# Side-chain requirements of a nanobody interface with a bacterial four-helix bundle

The target, a bacterial four-helix bundle protein, has the sequence: MRKAPELEDRLVDFAVRILKVVEALPNTKAGNHIGSQLVRAGTSPAPNYGEAQSAESKKDFVHKMKIALKELRETYVWLRIIERKPLCPPDKTKDILRECDELIAIFVASIKTAEGR

The starting binder, a nanobody (VHH), has the sequence: QVQLQESGGGLVMTGGSLRLSCAVSGRTFSLYIVAWFRQAPGKEREFVSGMSAGYGTTYSADSVKDRFTISRDKTKNTVYLQMNSLKPEDTAVYYCAAAPLGGYGSPTSYESYYYWGQGTQVTVSS

Structure prediction before any mutation:
Amino acid sequence: MRKAPELEDRLVDFAVRILKVVEALPNTKAGNHIGSQLVRAGTSPAPNYGEAQSAESKKDFVHKMKIALKELRETYVWLRIIERKPLCPPDKTKDILRECDELIAIFVASIKTAEGR
Amino acid sequence: QVQLQESGGGLVMTGGSLRLSCAVSGRTFSLYIVAWFRQAPGKEREFVSGMSAGYGTTYSADSVKDRFTISRDKTKNTVYLQMNSLKPEDTAVYYCAAAPLGGYGSPTSYESYYYWGQGTQVTVSS
């Protein structure tokens, strides 16, 4: 039985959708800066989760999951800024904000249960 | 918080069919892997079949994969286990269990699951 591969695939899909949001940002100081940050933060949860799946202990797993969670929370903030400024049409960010929030909830729940809380 | 409620157990003849249901509480349905385990008297709980509630990926023990099918209805937050071609050795208490999609451990290990229903009895007679 394999690890939960659908979450890794879901994080890859999320990264792709983040890249599409970045492509919609204006070629301005704000758009370029936020785009650069969003590319890094939004694409890193997938590989960090991949490393967590190979963790050597429960403590190591939790540590790696927290790294991914940190990146998801940062991504959420950048997406909220894009929405509120705005830096692209609102329909470009509505669904990705909802997905990011759900991914955060998944990681929070996963960490809590691994910690026995 | 997750609460699980099984239903659908009962007495059935060899070769018959039953469908078990597991109602999962609330709006958190998509966050979890939901799985069925069973326990016969004097034996340890064993994995039967499971699925990611959101994505729909399924997992089944080799001993049942050609006879049992797991599915879900997302609008009802319910996971189903369709059991066909039942045999006396399928007699057990069937439990529904849930764990976060990204949780630690194997999805086939009962130790990886944190929320459990009360169980429903399935008895297969000759």
């Amino acid at each position: 039985m394999r690890k939960a591969p659908e979450l890794e695939d879901r994080l890859v899909d999320f990264a792709v959708r983040i890249l599409k949001v970045v492509e919609a940002l204006p070629n301005t100081k704000a758009g370029n800066h936020i785009g650069s940050q969003l590319v890094r933060a939004g694409t890193s949860p997938a590989p960090n989760y991949g490393e967590a799946q190979s963790a050597e202990s429960k403590k190591d797993f939790v540590h790696k999951m927290k790294i991914a969670l940190k990146e998801l929370r940062e991504t959420y903030v950048w997406l909220r800024i894009i929405e509120r400024k705005p830096l692209c049409p609102p329909d470009k960010t509505k669904d990705i904000l909802r997905e990011c929030d759900e991914l955060i909830a998944i990681f929070v729940a996963s960490i809590k249960t691994a910690e026995g809380r | 918080q997750v609460q699980l409620q099984e239903s659908g157990g009962g007495l059935v003849m060899t070769g018959g069919s039953l469908r078990l249901s597991c109602a999962v509480s609330g709006r958190t349905f998509s966050l979890y892997i939901v799985a069925w385990f069973r326990q016969a008297p004097g034996k340890e709980r064993e994995f039967v079949s499971g699925m990611s509630a959101g994505y729909g990926t399924t997992y089944s023990a080799d001993s049942v994969k050609d006879r049992f099918t797991i599915s879900r209805d997302k609008t009802k937050n319910t996971v189903y286990l369709q059991m066909n071609s039942l045999k006396p050795e399928d007699t057990a208490v069937y439990y529904c269990a849930a764990a976060p999609l990204g949780g630690y451990g194997s999805p086939t290990s009962y130790e990886s699951y944190y929320y459990w229903g009360q169980g429903t009895q399935v008895t297969v007679s000759s």

The site comprises the target's N-terminal region, the stretch from S57 to F61, and the helix running through E102 to T113. All three CDRs reach it. Residues are numbered sequentially along each chain, not by an antibody scheme. All structures and effects on binding come from prediction, and none has been measured. Each mutant is built on and compared with the working design, the best so far.

## 1. Y59→F + Y104→D

Mutant Y59→F + Y104→D shows a large predicted loss in affinity. In the starting binder, Y59 of CDR2 hydrogen-bonds to target E6, while Y104 of CDR3 lies against target S57, K58 and F61 and hydrogen-bonds to the K58 backbone. The mutations remove a hydroxyl from the first and exchange the ring of the second for a short acid. No reliable pose emerges, and their effects cannot be separated.

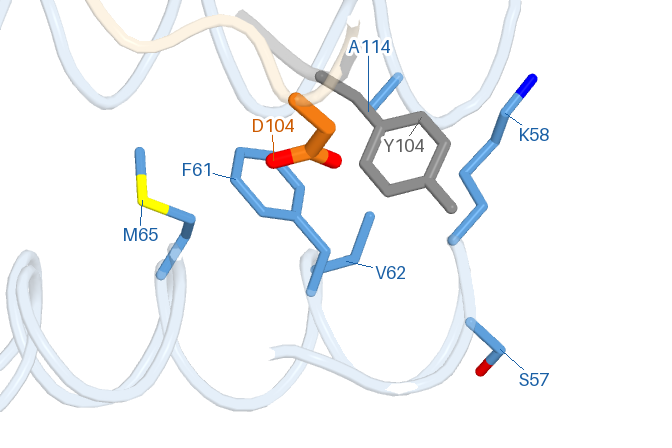
Y104→D laid onto the earlier pose near target S57, K58 and F61, with the old side chain gray, the new one orange and target residues blue. The close-ups each come from a single predicted structure, whose polar contacts are dashed; the text follows the consensus of the predictions, so the two can differ.

## 2. Y104→G

Following Y104→G, the complex is predicted to be far less stable. Glycine leaves no side chain to cover target S57, K58 and F61, and the model cannot place the binder with confidence. Changing this position alone is therefore enough to unsettle the interface.

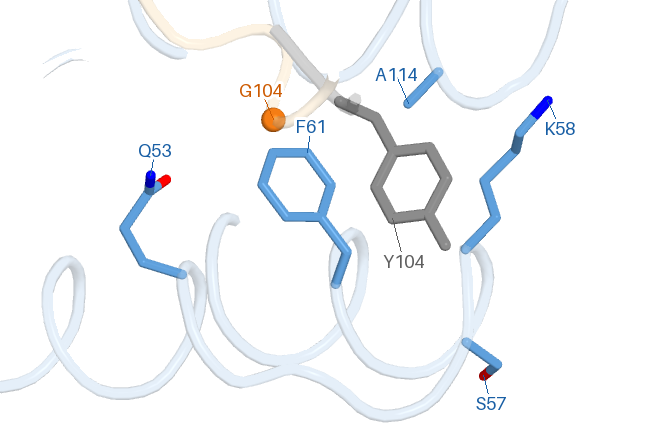
Y104→G laid onto the earlier pose near target S57, K58 and F61.

## 3. Y104→N

With Y104→N, predicted affinity is severely compromised, and the pose is again uncertain. Asparagine can form hydrogen bonds but lacks the reach and flat surface of tyrosine. The patch around target F61 appears to need a large ring rather than polarity alone.

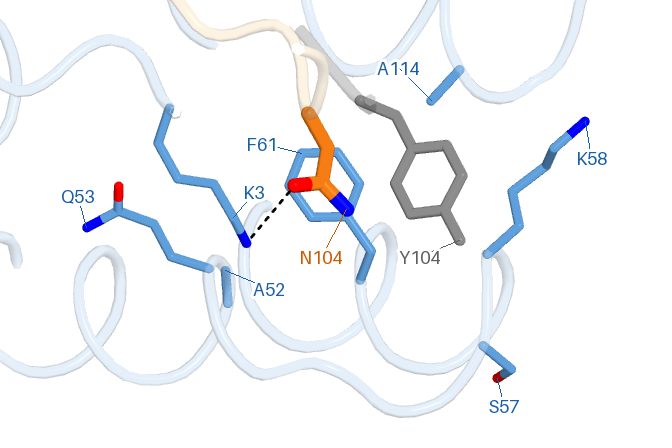
Y104→N with target S57, K58 and F61.

## 4. L31→V + P107→D

The predicted effect of L31→V + P107→D on binding is favorable. In CDR1, valine keeps leucine's contacts with target A105 and I106. In CDR3, proline only grazed target R2, whereas aspartate packs against K3, forms a salt bridge with it, and hydrogen-bonds to the backbone of A4. Binder D107 and target R2 also share a main-chain hydrogen bond, and binder G103 gains one from its backbone to target K3.

An acid suits this basic N-terminus, and the new contacts point to D107, although neither mutation is tested alone. Both enter the working design.

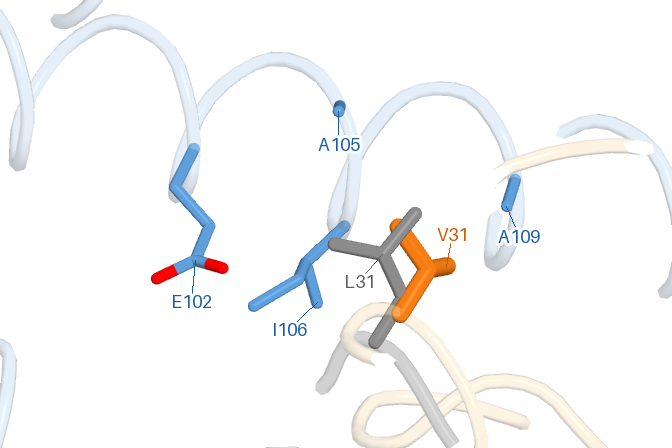
L31→V with target E102, A105, I106 and A109.

## 5. Y115→N

Mutant Y115→N loses affinity in the prediction. In the working design this CDR3 tyrosine rests on target T113, but the shorter asparagine makes no lasting contact. The ring may help cover the edge of the site or support its own loop.

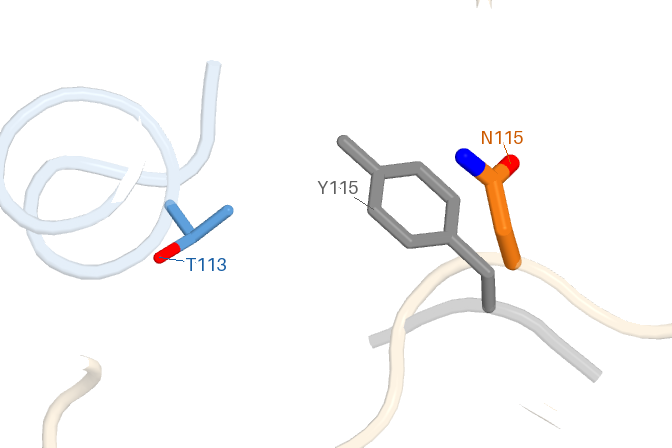
Y115→N with target T113.

## 6. G102→R + Y115→I

After G102→R + Y115→I, the modelled complex is much less stable and has no dependable pose. Binder G102 in CDR3 had hydrogen-bonded to target S110 through its backbone, a close approach that probably leaves little room for arginine. Isoleucine also removes the ring that lay on target T113, so either mutation may contribute.

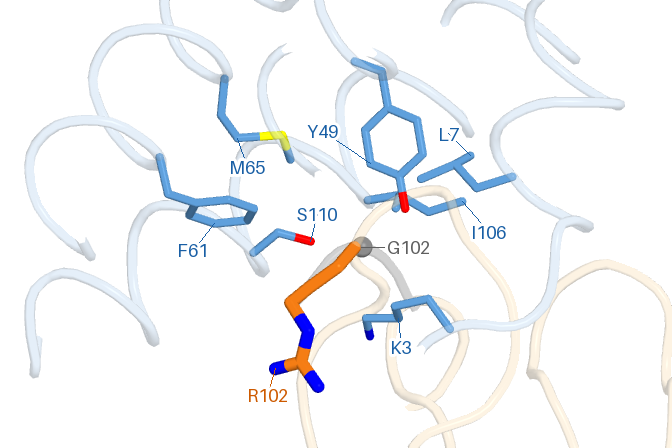
G102→R laid onto the earlier pose near target L7, Y49, F61, M65 and S110.

## 7. Y104→F + S106→R

Predicted affinity is compromised by Y104→F + S106→R. Phenylalanine retains the packing on target S57, K58 and F61, consistent with a need for a ring. Serine in CDR3 had touched target R2 and hydrogen-bonded to its backbone, whereas arginine lies against M1 instead. Binder G103 loses its hydrogen bond to target S110, though binder Y55 gains a backbone bond to target E6. Added positive charge beside the basic N-terminus is a plausible cause, but the missing hydroxyl at 104 cannot be excluded.

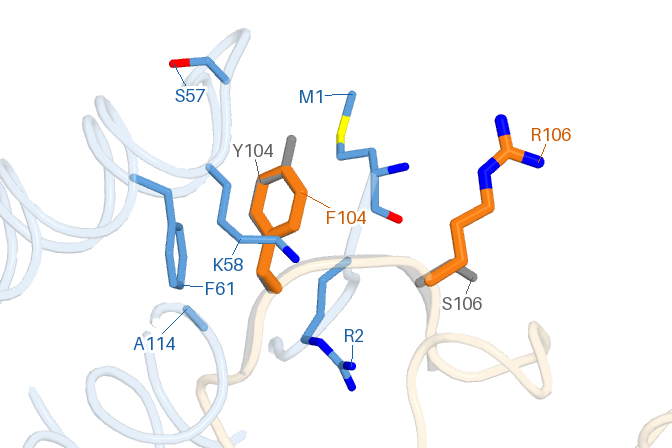
Y104→F + S106→R with target M1, R2, S57, K58 and F61.

## 8. Y114→D

The modelled effect of Y114→D on binding is favorable. This CDR3 position packs on target T113 with either side chain, and aspartate adds a salt bridge to target R117. The gain probably comes from pairing that charge without giving up the existing contact. D114 is carried into the working design.

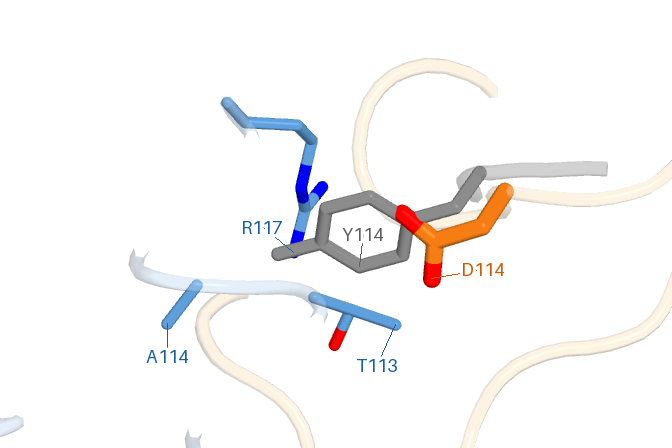
Y114→D with target T113, A114 and R117.

## 9. V31→P + D107→L

Mutant V31→P + D107→L shows a large loss in computed affinity. Proline keeps the contact with target I106 but not A105. Leucine only brushes target R2 and K3, giving up aspartate's salt bridge and hydrogen bonds. Binder S30 and G103 also lose hydrogen bonds, to target E102 and K3 respectively. New packing of binder Y59 on target P5 and binder L101 on target A4 does not compensate. The N-terminus seems to prefer a polar partner, though proline may also distort CDR1.

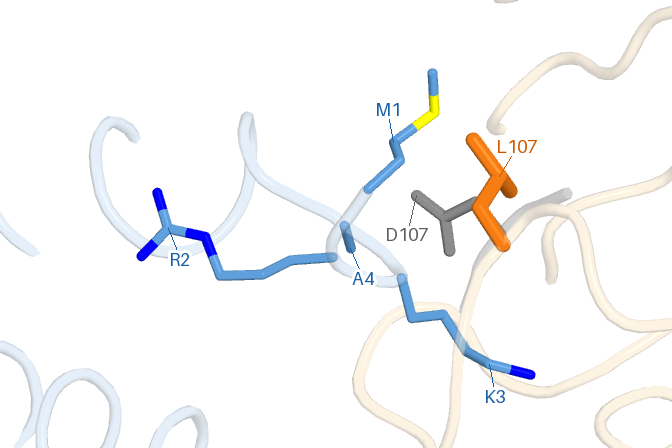
D107→L with target M1, R2, K3 and A4.

## 10. P100→L

Following P100→L, the predicted complex is far less stable, with no well-defined placement of the binder. This CDR3 proline sits against target A109, S110 and T113. Leucine is also nonpolar, so the loss suggests that proline's compact shape, or its restraint of the loop, is what matters.

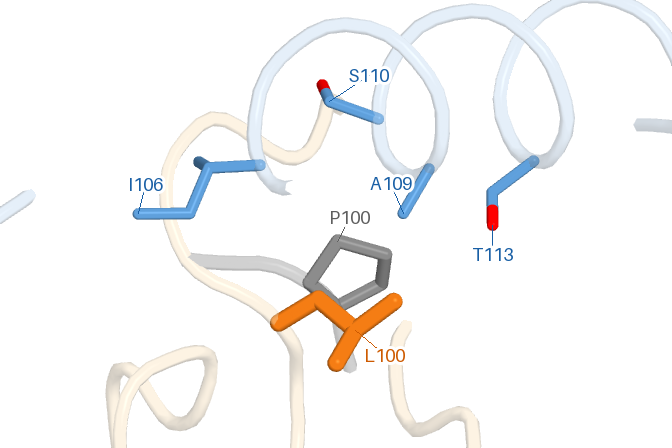
P100→L with target I106, A109, S110 and T113.

## 11. G102→Q

With G102→Q, computed affinity is severely compromised and no reliable pose remains. Here the glycine that bonds to target S110 is replaced alone, and by an uncharged residue. Together with the arginine mutant, this suggests a lack of space or a backbone conformation that favors glycine.

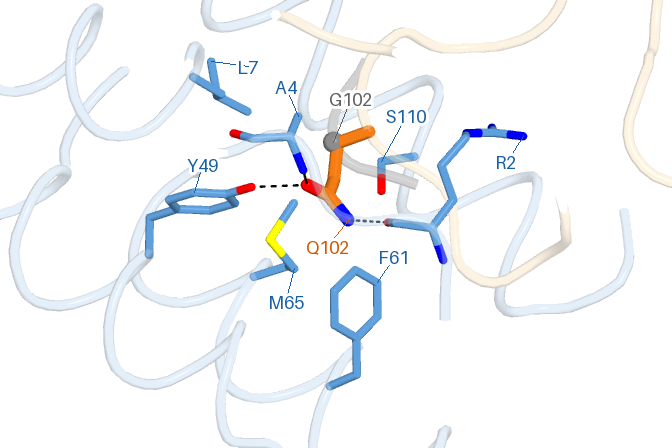
G102→Q with target L7, Y49, F61, M65 and S110.

## 12. Y55→P + S112→D

The predicted effect of Y55→P + S112→D on binding is roughly neutral. Y55 in CDR2 had packed on target E6 and R10, and S112 in CDR3 had grazed target R117. Neither replacement holds a contact.

Elsewhere, binder R27 gains a salt bridge to target D101 and binder G54 a backbone hydrogen bond to target E6, while the backbone bond of binder G102 moves from target S110 to Y49. Binder S30 and G103 lose their bonds to target E102 and K3. These changes may offset one another, and the working design is unchanged.

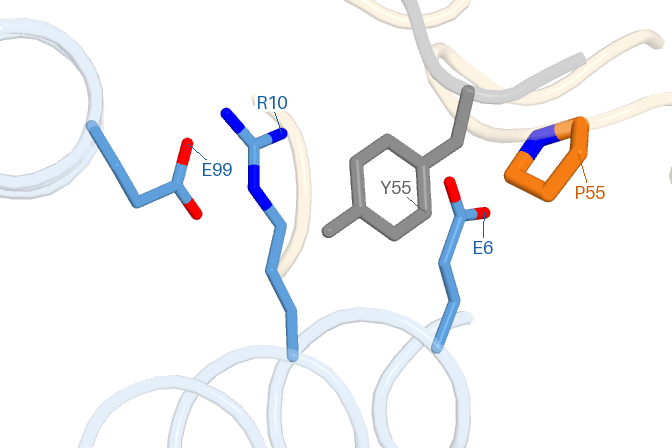
Y55→P with target E6, R10 and E99.

## 13. Y115→W

Mutant Y115→W brings a large predicted loss in affinity and cannot be placed confidently. The tyrosine by now touches target T113 only lightly, so direct contacts do not explain the result. Since smaller and larger replacements both fare worse, tyrosine may have a specific role in shaping CDR3.

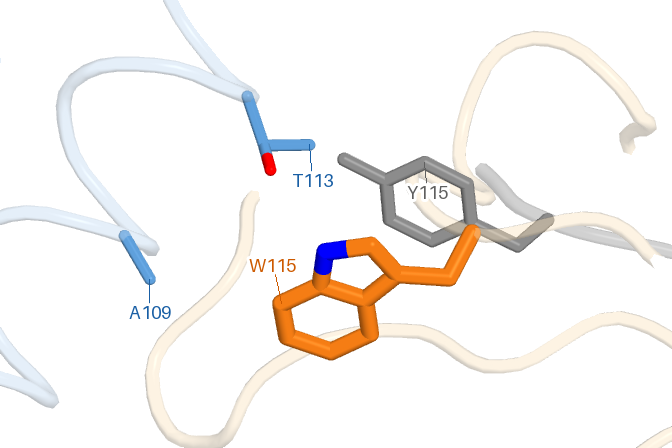
Y115→W with target A109 and T113.

## 14. Y55→R

Following Y55→R, the complex is predicted to be more stable. Arginine gives up tyrosine's packing on target E6 and R10 and only skims E6. Binder R27 gains a salt bridge to target D101, binder I33 packs on target K3, and binder S30 trades its hydrogen bond with target E102 for packing. Binder L101 leaves target E6, and binder D107 loses its salt bridge to target K3.

The contacts of R55 itself do not account for the gain, which may reflect slight repositioning or longer-range attraction to acidic residues. R55 joins the working design.

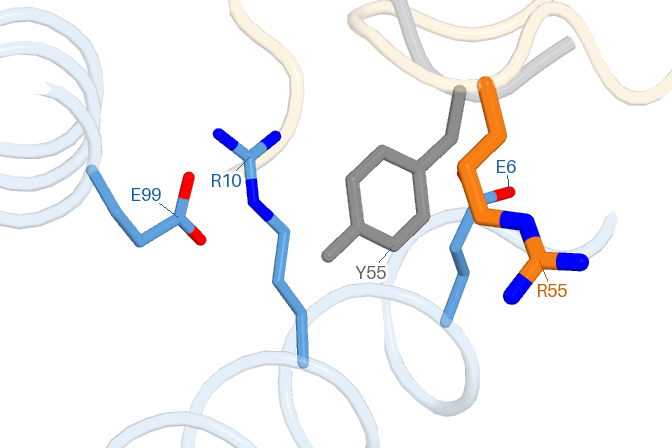
Y55→R with target E6, R10 and E99.

## 15. S52→E

Modelled affinity is severely compromised by S52→E. This CDR2 serine hydrogen-bonds to target E6, and glutamate instead puts one negative charge beside another. The likely repulsion is accompanied by loss of the CDR1 contacts of R27 and S30 with target D101 and E102.

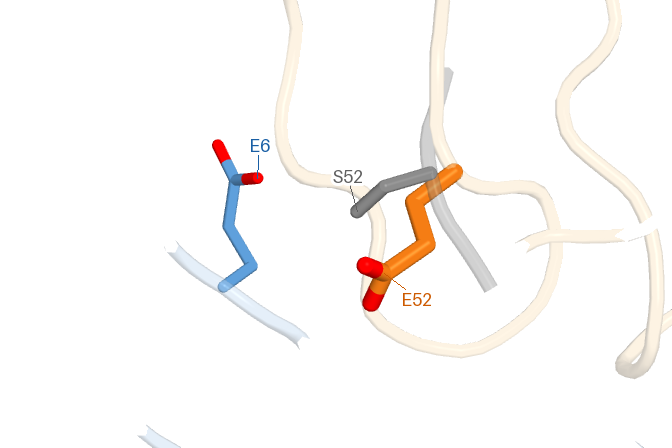
S52→E with target E6.

## 16. I33→D

The computed effect of I33→D on binding is detrimental. Isoleucine in CDR1 packs on target K3, whereas aspartate forms a salt bridge with target R2. The exposed ion pair apparently does not repay the lost nonpolar contact, so an acid near the N-terminus is not always an advantage.

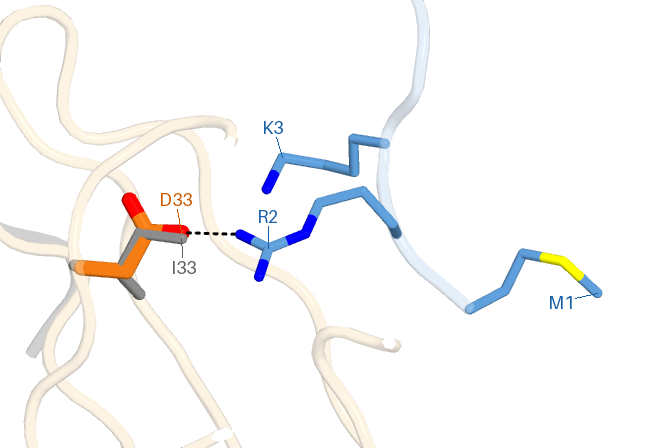
I33→D with target M1, R2 and K3.

## 17. P100→Y + L101→D

Mutant P100→Y + L101→D shows a large predicted loss in affinity, and its pose is unresolved. Tyrosine adds bulk where proline fitted against target A109, S110 and T113. Aspartate puts a charge where this CDR3 leucine packed on target K3, L7 and I106, a largely nonpolar setting. Either could be responsible.

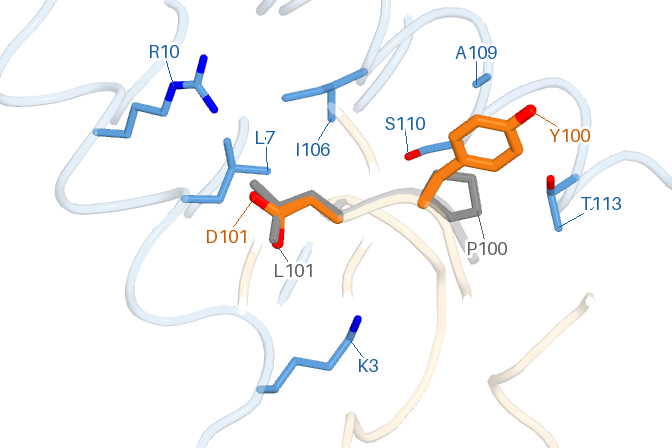
P100→Y + L101→D with target K3, L7, I106, A109, S110 and T113.

## The final design and the preferences of the site

The best design carries L31→V + Y55→R + P107→D + Y114→D. It has a confidently modelled interface and is predicted to bind far better than the starting nanobody.

Its sequence is: QVQLQESGGGLVMTGGSLRLSCAVSGRTFSVYIVAWFRQAPGKEREFVSGMSAGRGTTYSADSVKDRFTISRDKTKNTVYLQMNSLKPEDTAVYYCAAAPLGGYGSDTSYESYDYWGQGTQVTVSS

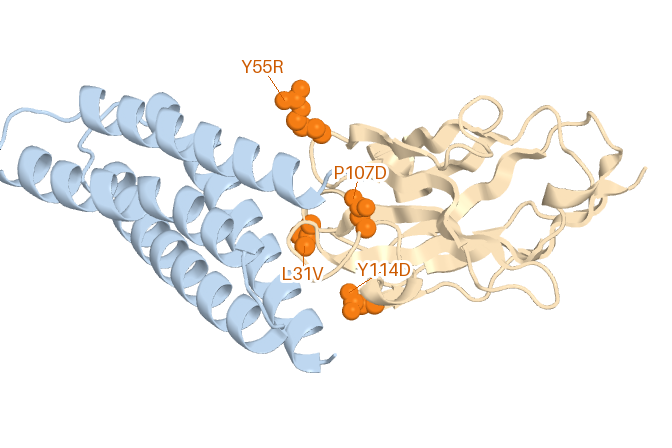
The final complex, with the target pale blue, the binder pale orange and side chains that differ from the start as orange spheres.

The predictions favor an interface centered on binder positions 100 to 104: compact proline against target A109, S110 and T113, nonpolar leucine on L7 and I106, two glycines whose backbones reach S110, and an aromatic ring, preferably tyrosine, on K58 and F61.

Around this core, they favor acids at binder 107 and 114, facing the target's N-terminus and R117. Nonpolar side chains suit binder 31, on target A105 and I106, and binder 33, on target K3. A small hydrogen-bond donor at binder 52 serves target E6, and binder R27 pairs with target D101. Arginine at binder 55 and tyrosine at 115 are preferred despite little direct contact.

The predictions disfavor bulk at binder 100 or 102, loss of the ring at 104, replacement of Y115, and acids at 33 or 52. Less certainly, since each is seen only alongside another mutation, they argue against an acid at 101, arginine at 106 and leucine at 107.